A tyrosine on a helix of CsgE, the curli production assembly/transport component that is our target, lies beside an exposed strand. Our 92-residue minibinder pairs its own first strand with that edge and gathers side chains around the tyrosine's ring. All structures and binding effects here are computed predictions, and none is an experimental observation.

Target sequence: MGKDFYDLYYYRYNDNKINARKIVTISEEFSFARNTKIIISIDNEVIYEFLAKPDEEFLKNVADESVYATYLYLKNLEKQSKYFTQY

Starting binder: GNYRLVIEQRFLLNANGKEENPMDIIVTFRAEDLPAPVKAYAKVTKDKNGKYIADGSVDAKNLSEKKVKKIKKMFLKILKEKLGDKATIKIN

Co-folded model of the target and the binder:
């Protein structure tokens, strides 16, 4: 398993077996070496963001939190769909 | 000059974690000596052995040959850092 945040997020998401047809964007801004901001968005909405640390335990914890935020976002969309459509 | 970078990794979420999902890597380069932001794009897949394959390009309109070469070098470095040294990377 790589140490890149993408790998941490993707692996954790797949373990939850959540069925979604959504494109996730993970963006990083590099302009100065001190502060890298990571933003996770779906449907052009930011669902989670954090300032990256070179700390494996920190990255694992924020990956868990971001997957949970993704789950909550998708669950809310499901509620809206059920209200308008009986599936 | 000094470059500011935004790196985006875009991928489709699905429940089919056994199959490789296509990932896109988009890098936006901004610098004072660039007339406009320059975008580079790579489509990333995995082969059967789990090795990354990246097919990329740089939108080089209105750029000197020297700046295109420099941006391609930076893009290659970014792709190696994201995908590992064992990845197969083409930048057209």
């Amino acid at each position: 398993m790589g140490k890149d945040f993408y790998d941490l997020y993707y692996y954790r998401y797949n373990d939850n077996k959540i069925n979604a047809r959504k494109i996730v964007t993970i963006s990083e801004e590099f302009s100065f070496a001190r502060n890298t901001k990571i933003i996770i968005s779906i449907d052009n909405e930011v669902i989670y963001e954090f300032l990256a640390k070179p700390d494996e335990e920190f990255l694992k914890n924020v990956a868990d939190e971001s997957v949970y935020a993704t789950y909550l976002y998708l669950k809310n969309l499901e509620k809206q769909s059920k209200y308008f459509t009986q599936y | 000059g000094n470059y500011r970078l935004v790196i985006e990794q875009r991928f489709l979420l699905n429940a089919n974690g056994k199959e490789e999902n296509p990932m896109d890597i988009i890098v936006t380069f901004r610098a004072e000596d660039l007339p406009a932001p320059v975008k580079a794009y790579a489509k990333v897949t995995k082969d059967k052995n789990g090795k990354y394959i990246a097919d990329g390009s740089v939108d080089a309109k209105n750029l000197s040959e020297k700046k295109v070469k420099k941006i391609k070098k930076m893009f290659l470095k970014i792709l190696k850092e994201k995908l590992g040294d064992k990845a197969t990377i083409k930048i057209n």

That tyrosine is target Y6, touched by binder Q9, F11 and M23. Alongside it, binder L5, I7, Q9, F11 and L13 form backbone hydrogen bonds with target F30, E28, I26, V24 and K22, respectively. Every edit is to the binder, and each mutant is built from, and compared with, the best design so far.

## L5M and K82Q

Binder L5 pairs with the backbone of target F30, while K82, on the binder's helix, forms salt bridges with target D4 and E28. How do L5M and K82Q affect recognition of the target?

Result: Predicted recognition suffers. M5 keeps the backbone bond and rests against target F30, but Q82 only grazes target K3 and E28. Losing the salt bridges is a likely cost, though neither edit is tested alone.

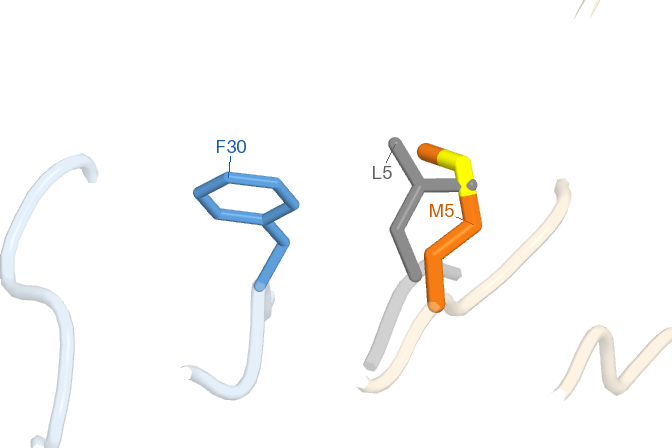
L5M beside target F30, with the old side chain gray, the new one orange and target residues blue. Dashes in these pictures mark polar contacts in a single prediction; the description keeps to bonds found in a majority of the models.

## I7S and R10M

On the first strand, I7 pairs with target E28 and leans on F30, while binder R10 lies across target I23 and T25. Before we order I7S with R10M, do they hurt binding?

Result: Yes, predicted binding suffers badly. No reliable pose emerges, so there are no new contacts to explain the loss or divide the blame.

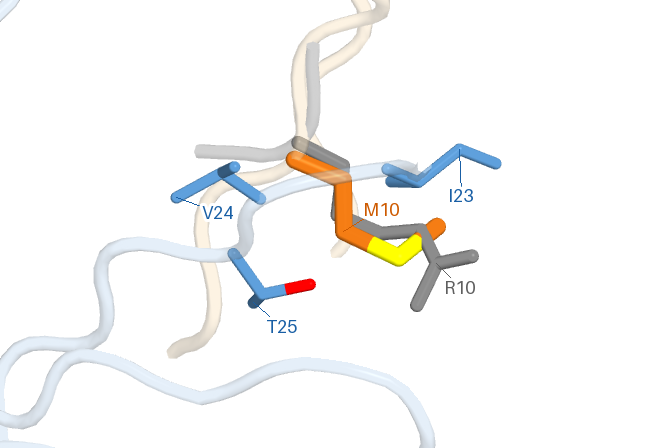
R10M with target I23, V24 and T25.

## Q9P and L13M

Strand residue Q9 touches target Y6 and pairs with I26. In the binder's following loop, L13 contacts target Y13, V24 and the K22 backbone. Do Q9P and L13M leave binding intact?

Result: No, modelled binding is severely impaired, and the binder cannot be placed with confidence. Proline lacks the amide hydrogen used in strand pairing, which makes Q9P a plausible cause.

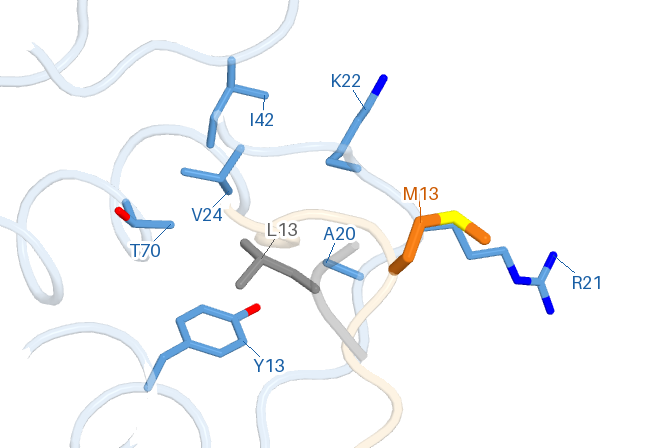
L13M laid onto the earlier design's pose, near target Y13, K22 and V24.

## I7S and L13K

Binder I7 lies against target F30, and binder L13 against target Y13 and V24. Does making both polar, with I7S and L13K, preserve affinity?

Result: Yes, predicted affinity is about the same, and the edits are not kept. S7 loses target F30 but retains its backbone bond, and K13 still touches target Y13, perhaps through its long carbon stem. Since I7S is tolerated here, suspicion for its earlier mutant shifts toward R10M.

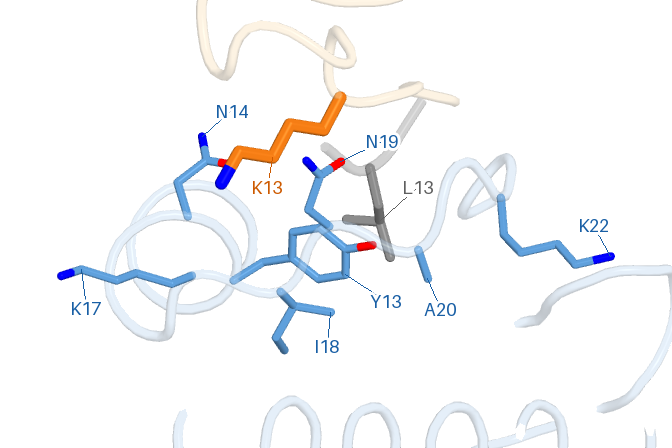
L13K with target Y13, N19 and K22.

## Q9E and K82R

Binder Q9 rests on target Y6, and binder K82 bridges target D4 and E28. Would you say that Q9E with K82R binds more tightly or more loosely?

Result: More loosely, the prediction says. E9 keeps its backbone bond but leaves target Y6. R82 touches target K3 and bridges only to E28. An added negative charge near this acidic patch may be unwelcome, and the lost salt bridge may also count.

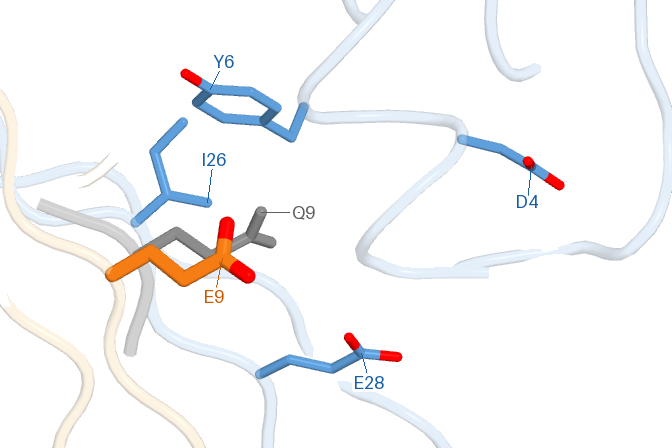
Q9E with target D4, Y6, I26 and E28.

## F11V and L13D

Strand residue F11 nestles among target Y6, Y9, Y10, V24 and I26, with binder L13 nearby on target Y13 and V24. With F11V and L13D, would the binder hold on more firmly?

Result: No, it is predicted to hold far less firmly, with no dependable pose. Valine probably underfills the space between the target's helix and strand, while aspartate brings charge to a largely nonpolar surface.

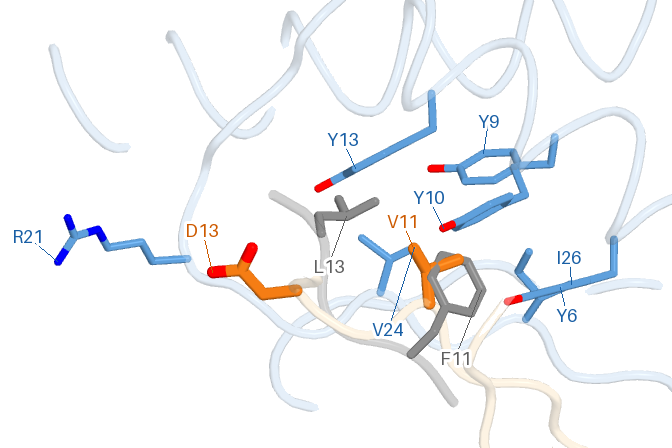
F11V and L13D with target Y6, Y9, Y10, Y13 and V24.

## V6P and N21Y

Strand residue V6 only brushes target E28 and E29, and N21, in a binder loop, hydrogen-bonds to target Y10. What do V6P and N21Y do to recognition?

Result: Computed recognition declines. P6 just reaches target E28, and Y21 skims target Y10 without the hydrogen bond. That missing bond, or strain from proline in the paired strand, could be responsible.

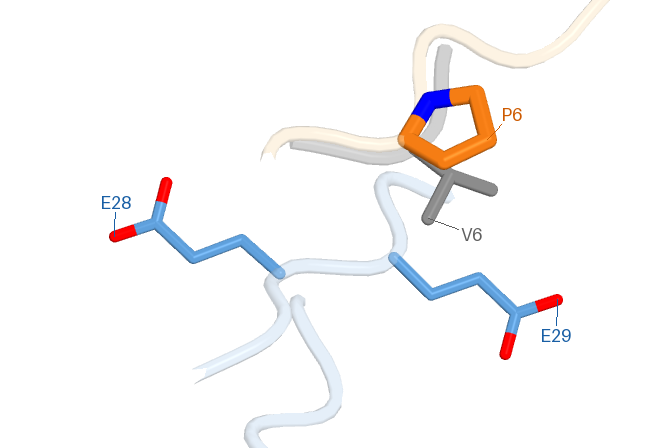
V6P with target E28 and E29.

## N21M and M23W

Binder N21 bonds to target Y10, and M23, on the binder's second strand, touches target Y6. Before N21M and M23W go on the order sheet, should we expect harm?

Result: Yes, modelled binding suffers. Neither new residue keeps a steady contact, and binder L13 trades target K22 and V24 for Y10. Larger hydrophobic groups seem not to fit this edge of the interface.

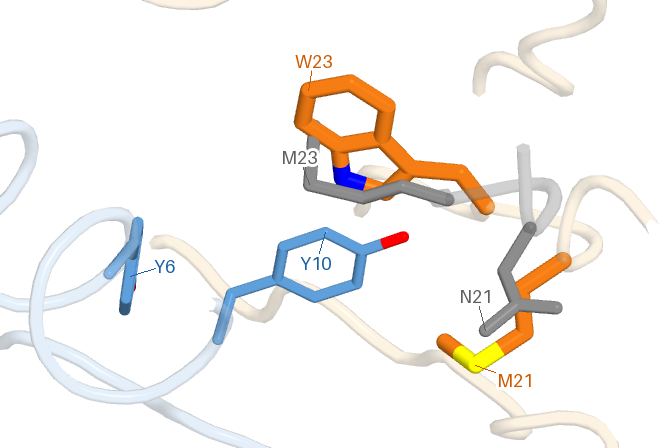
M23W and N21M with target Y6 and Y10.

## I7V and Y52F

The side chain of binder I7 touches target F30, and Y52, on the binder's fourth strand, hydrogen-bonds to target D7. Does binding survive I7V and Y52F?

Result: Yes, predicted binding is essentially untouched, and we stay with the starting design. V7 keeps its backbone bond but loses target F30, and F52 has no lasting contact. Both lost interactions appear dispensable.

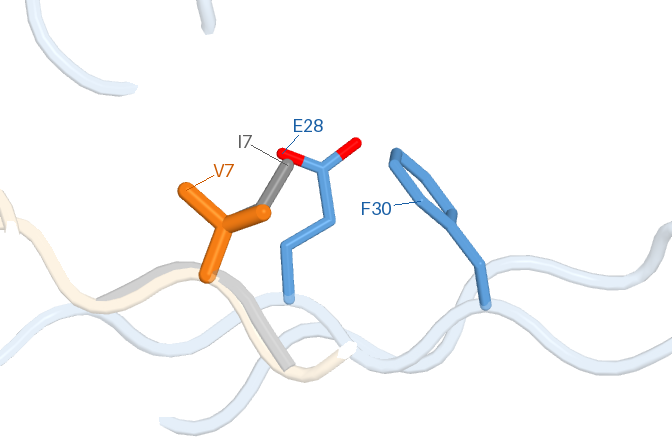
I7V with target E28 and F30.

## L5M and F11L

Binder L5 pairs with target F30, and binder F11 fills the tyrosine-lined pocket above target V24 and I26. Do L5M and F11L leave affinity intact?

Result: No, predicted affinity drops. Both backbone bonds persist, but the side chain of L11 reaches only target Y6. Leucine is hydrophobic, yet probably too short to replace the ring.

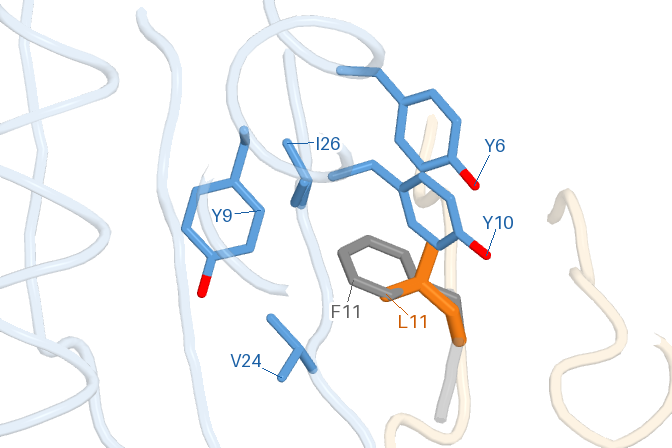
F11L with target Y6, Y9, Y10, V24 and I26.

## F11M and L12G

Binder F11 occupies that same pocket, while its strand neighbour L12 rests on target R21 and K22. Does F11M with L12G bind more tightly or more loosely than the best design so far?

Result: Neither; it is expected to bind about as well, and is not carried forward. M11 reaches target Y6, Y9, Y10, Y13 and V24, although G12 makes no steady contact and binder L13 loses its hold. Flexible methionine may span the pocket better than branched leucine or valine.

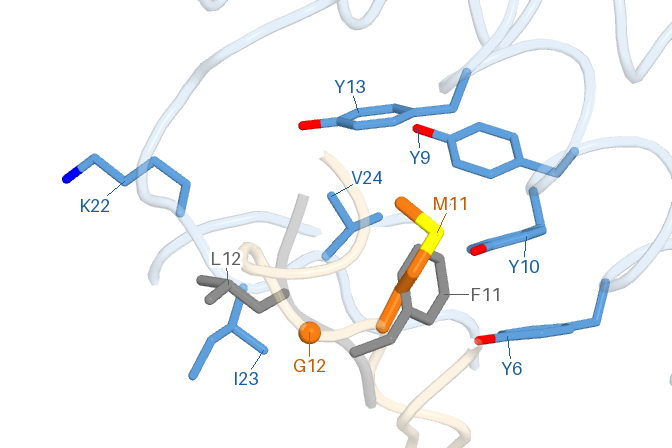
F11M and L12G with target Y6, Y9, Y10, Y13, K22 and V24.

## I7N and N21H

Binder I7 meets target F30 and the E28 backbone, and binder N21 bonds to target Y10. Would I7N and N21H give a firmer hold?

Result: No, the predicted hold is far weaker, and no trustworthy pose remains to show why. Serine and valine are tolerated at position 7, so lost packing alone seems insufficient. Asparagine's low preference for strands, or the change at position 21, may matter.

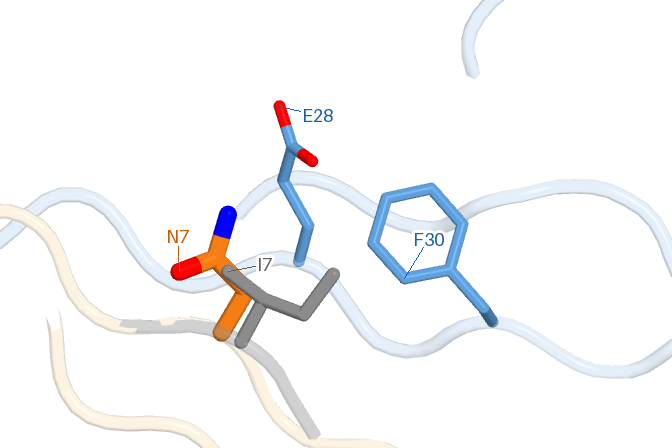
I7N with target E28 and F30.

## R4D and K18P

Both positions lie in binder loops. R4 glances off target F30 and S31, and binder K18 has no steady partner on the target. How does recognition respond to R4D and K18P?

Result: Predicted recognition improves, and both edits enter the best design so far. Binder D4 contacts target S31 and hydrogen-bonds to the F32 backbone. Elsewhere, binder N14 gains hydrogen bonds to target Y13 and the I18 backbone. Aspartate may secure one end of the strand while proline steadies the loop at the other, but their shares cannot be separated.

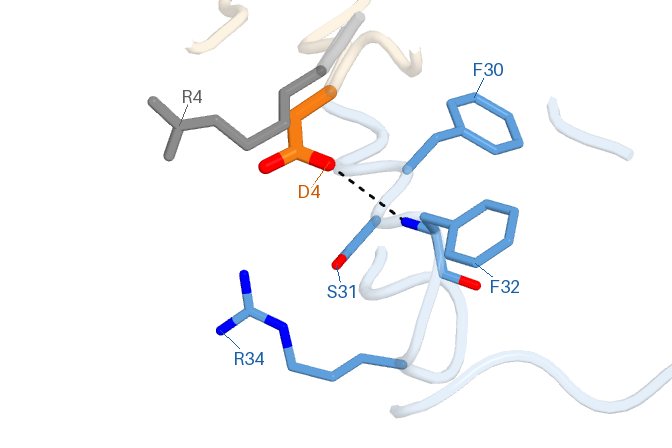
R4D with target F30, S31, F32 and R34.

## R10V and N14E

Binder R10 covers target I23 and T25. The binder's loop residue N14 hydrogen-bonds with target Y13, I18, A20 and R21. If we order R10V with N14E, do we hurt binding?

Result: Yes, computed binding suffers greatly, and the binder adopts a different pose. V10 pairs with target V24, formerly the partner of binder F11, and E14 merely brushes target E28. This suggests that the strand slips out of register when both sets of contacts are disturbed.

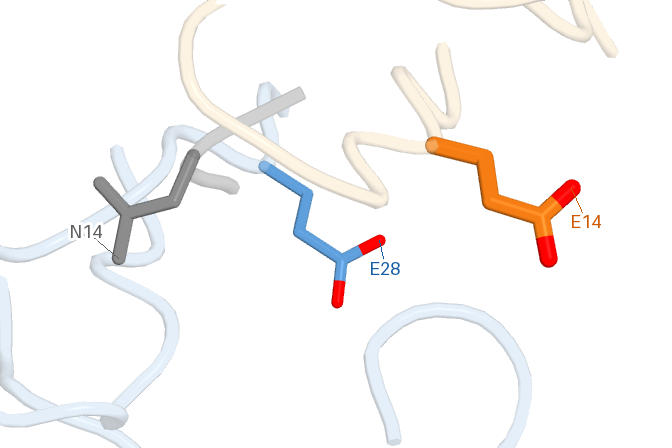
N14E near target E28, with the old binder laid onto the new pose.

## L12P and R30P

L12, at the end of the binder's first strand, touches target R21 and K22. Binder R30 sits in a loop without steady target contact. Do L12P and R30P leave binding intact?

Result: Yes, and predicted binding improves, so both edits are carried forward. P12 settles against target I23, and binder L13 gains a backbone bond to target A20, although binder N14 loses target Y13. Position 12 falls between the pairing residues, so proline may shape the strand's exit without costing a bond. A contribution from R30P remains possible.

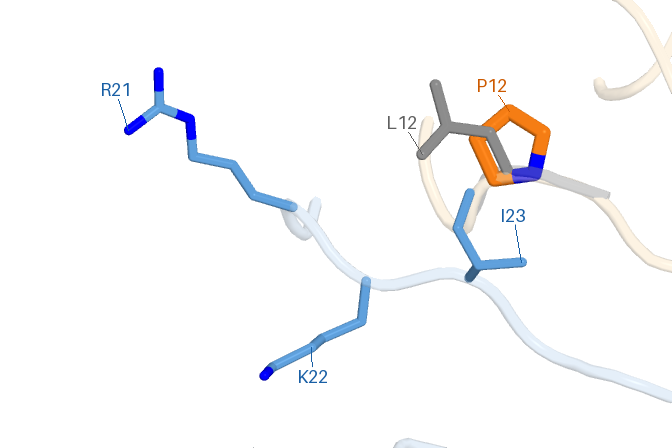
L12P with target R21, K22 and I23.

## Q9R and L13I

Binder Q9 still touches target Y6. Binder L13 now contacts target Y13, K22, V24 and T70, with backbone bonds to A20 and K22. Is affinity preserved with Q9R and L13I?

Result: No, predicted affinity falls steeply and the pose shifts. R9 adds a salt bridge to target E28, but I13 has no stable contact. Isoleucine branches close to the backbone and may unseat this loop, though arginine could also drive the shift.

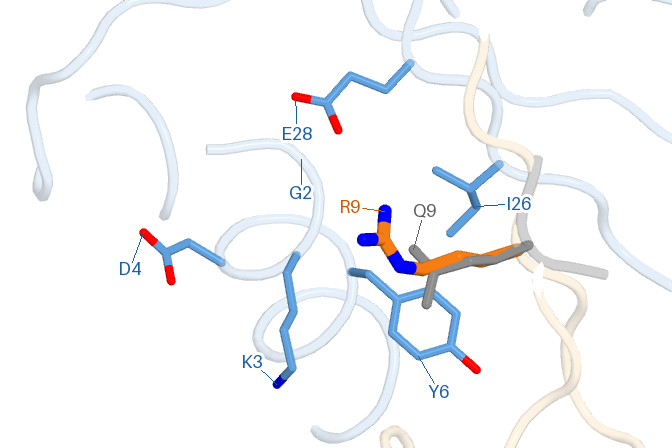
Q9R with target K3, Y6, I26 and E28.

## Q9L and K82Q

We return to binder Q9, on target Y6, and binder K82, bridging target D4 and E28. Can you tell whether Q9L with K82Q binds more tightly or more loosely?

Result: More loosely, as modelled. L9 keeps glutamine's contacts and adds target K3. Q82 bonds to the backbone of that same K3 but forms no salt bridge. As in the earlier K82Q mutant, removing the positive charge is a likely cost.

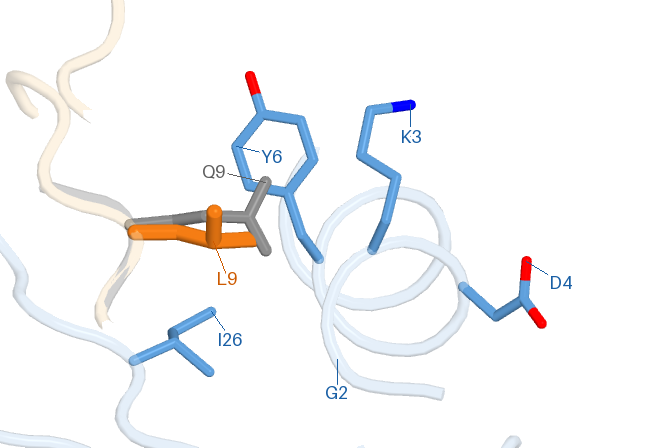
Q9L with target K3, Y6 and I26.

## F11L and A15V

Binder F11 sits among target Y6, Y9, V24 and I26, and A15, in the binder's loop, makes a backbone hydrogen bond to target N19. Would F11L and A15V strengthen the grip?

Result: No, the predicted grip is much weaker, and the pose is uncertain. Leucine may again underfill the pocket, and valine may crowd the loop, but no contacts are available to confirm either idea.

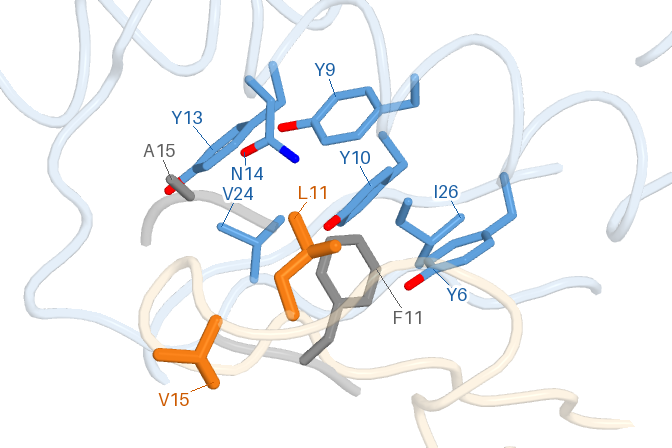
F11L and A15V with target Y6, Y9, Y13, V24 and I26.

## V6H and N14M

Binder V6 now rests on target E29, while binder N14 only skims target Y13, N19 and A20. What happens to recognition with V6H and N14M?

Result: Predicted recognition suffers greatly. H6 adds a hydrogen bond to target E29, and M14 makes only faint contact. Binder D4 loses target F30, and binder E8 loses target S27. These modest changes do not explain so large a drop.

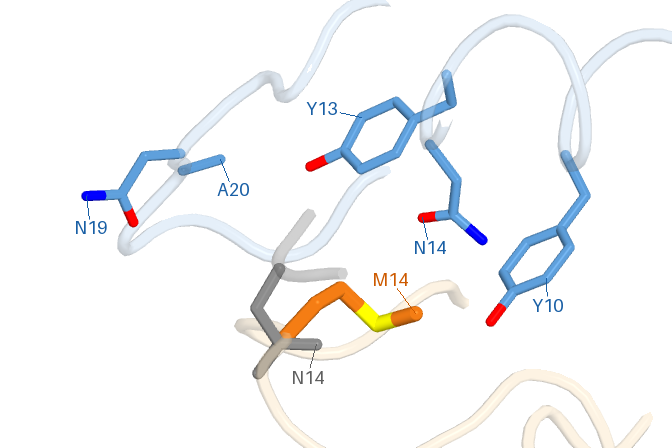
N14M with target Y13, N14, N19 and A20.

## What does this target want?

The best design overall carries R4D, L12P, K18P and R30P. It is predicted to bind far better than the starting design, with a confidently modelled interface.

Final binder: GNYDLVIEQRFPLNANGPEENPMDIIVTFPAEDLPAPVKAYAKVTKDKNGKYIADGSVDAKNLSEKKVKKIKKMFLKILKEKLGDKATIKIN

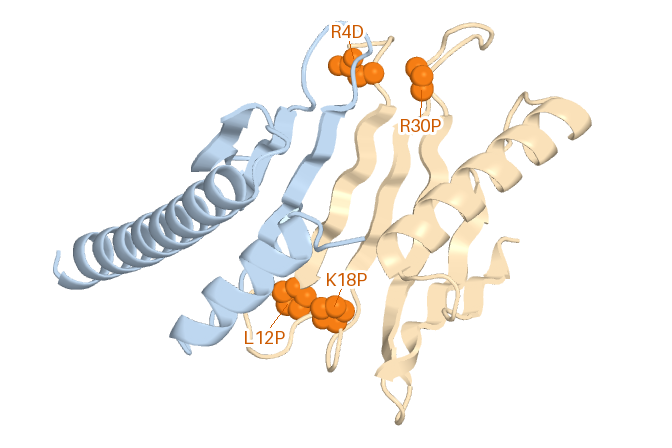
The final complex, with the target pale blue, the binder pale orange and side chains that differ from the start as orange spheres.

The predictions favor a binder strand whose positions 5, 7, 9, 11 and 13 pair with the target backbone from F30 to K22. Since edits come in pairs, preferences at single positions are inferences. Binder position 11 seems to need reach into the pocket beside target Y6, which phenylalanine or methionine supplies. Position 7 is more forgiving, accepting serine or valine.

On the binder, the predictions also favor keeping Q9 and M23 against target Y6, R10 across target I23 and T25, and K82 bridging target D4 and E28. Leucine at binder position 13 anchors the loop, though lysine is tolerated in the starting design. The gains accompany prolines at 12, 18 and 30 and aspartate at 4, which in the final complex forms a salt bridge with target R34 despite lying near the like charge of target E29.

The predictions argue against proline at binder positions 6 and 9, leucine or valine at 11, and replacing N14 or N21 with the residues tried here. They also caution against trusting one new hydrogen bond or salt bridge when contacts elsewhere along the strand and loop are lost.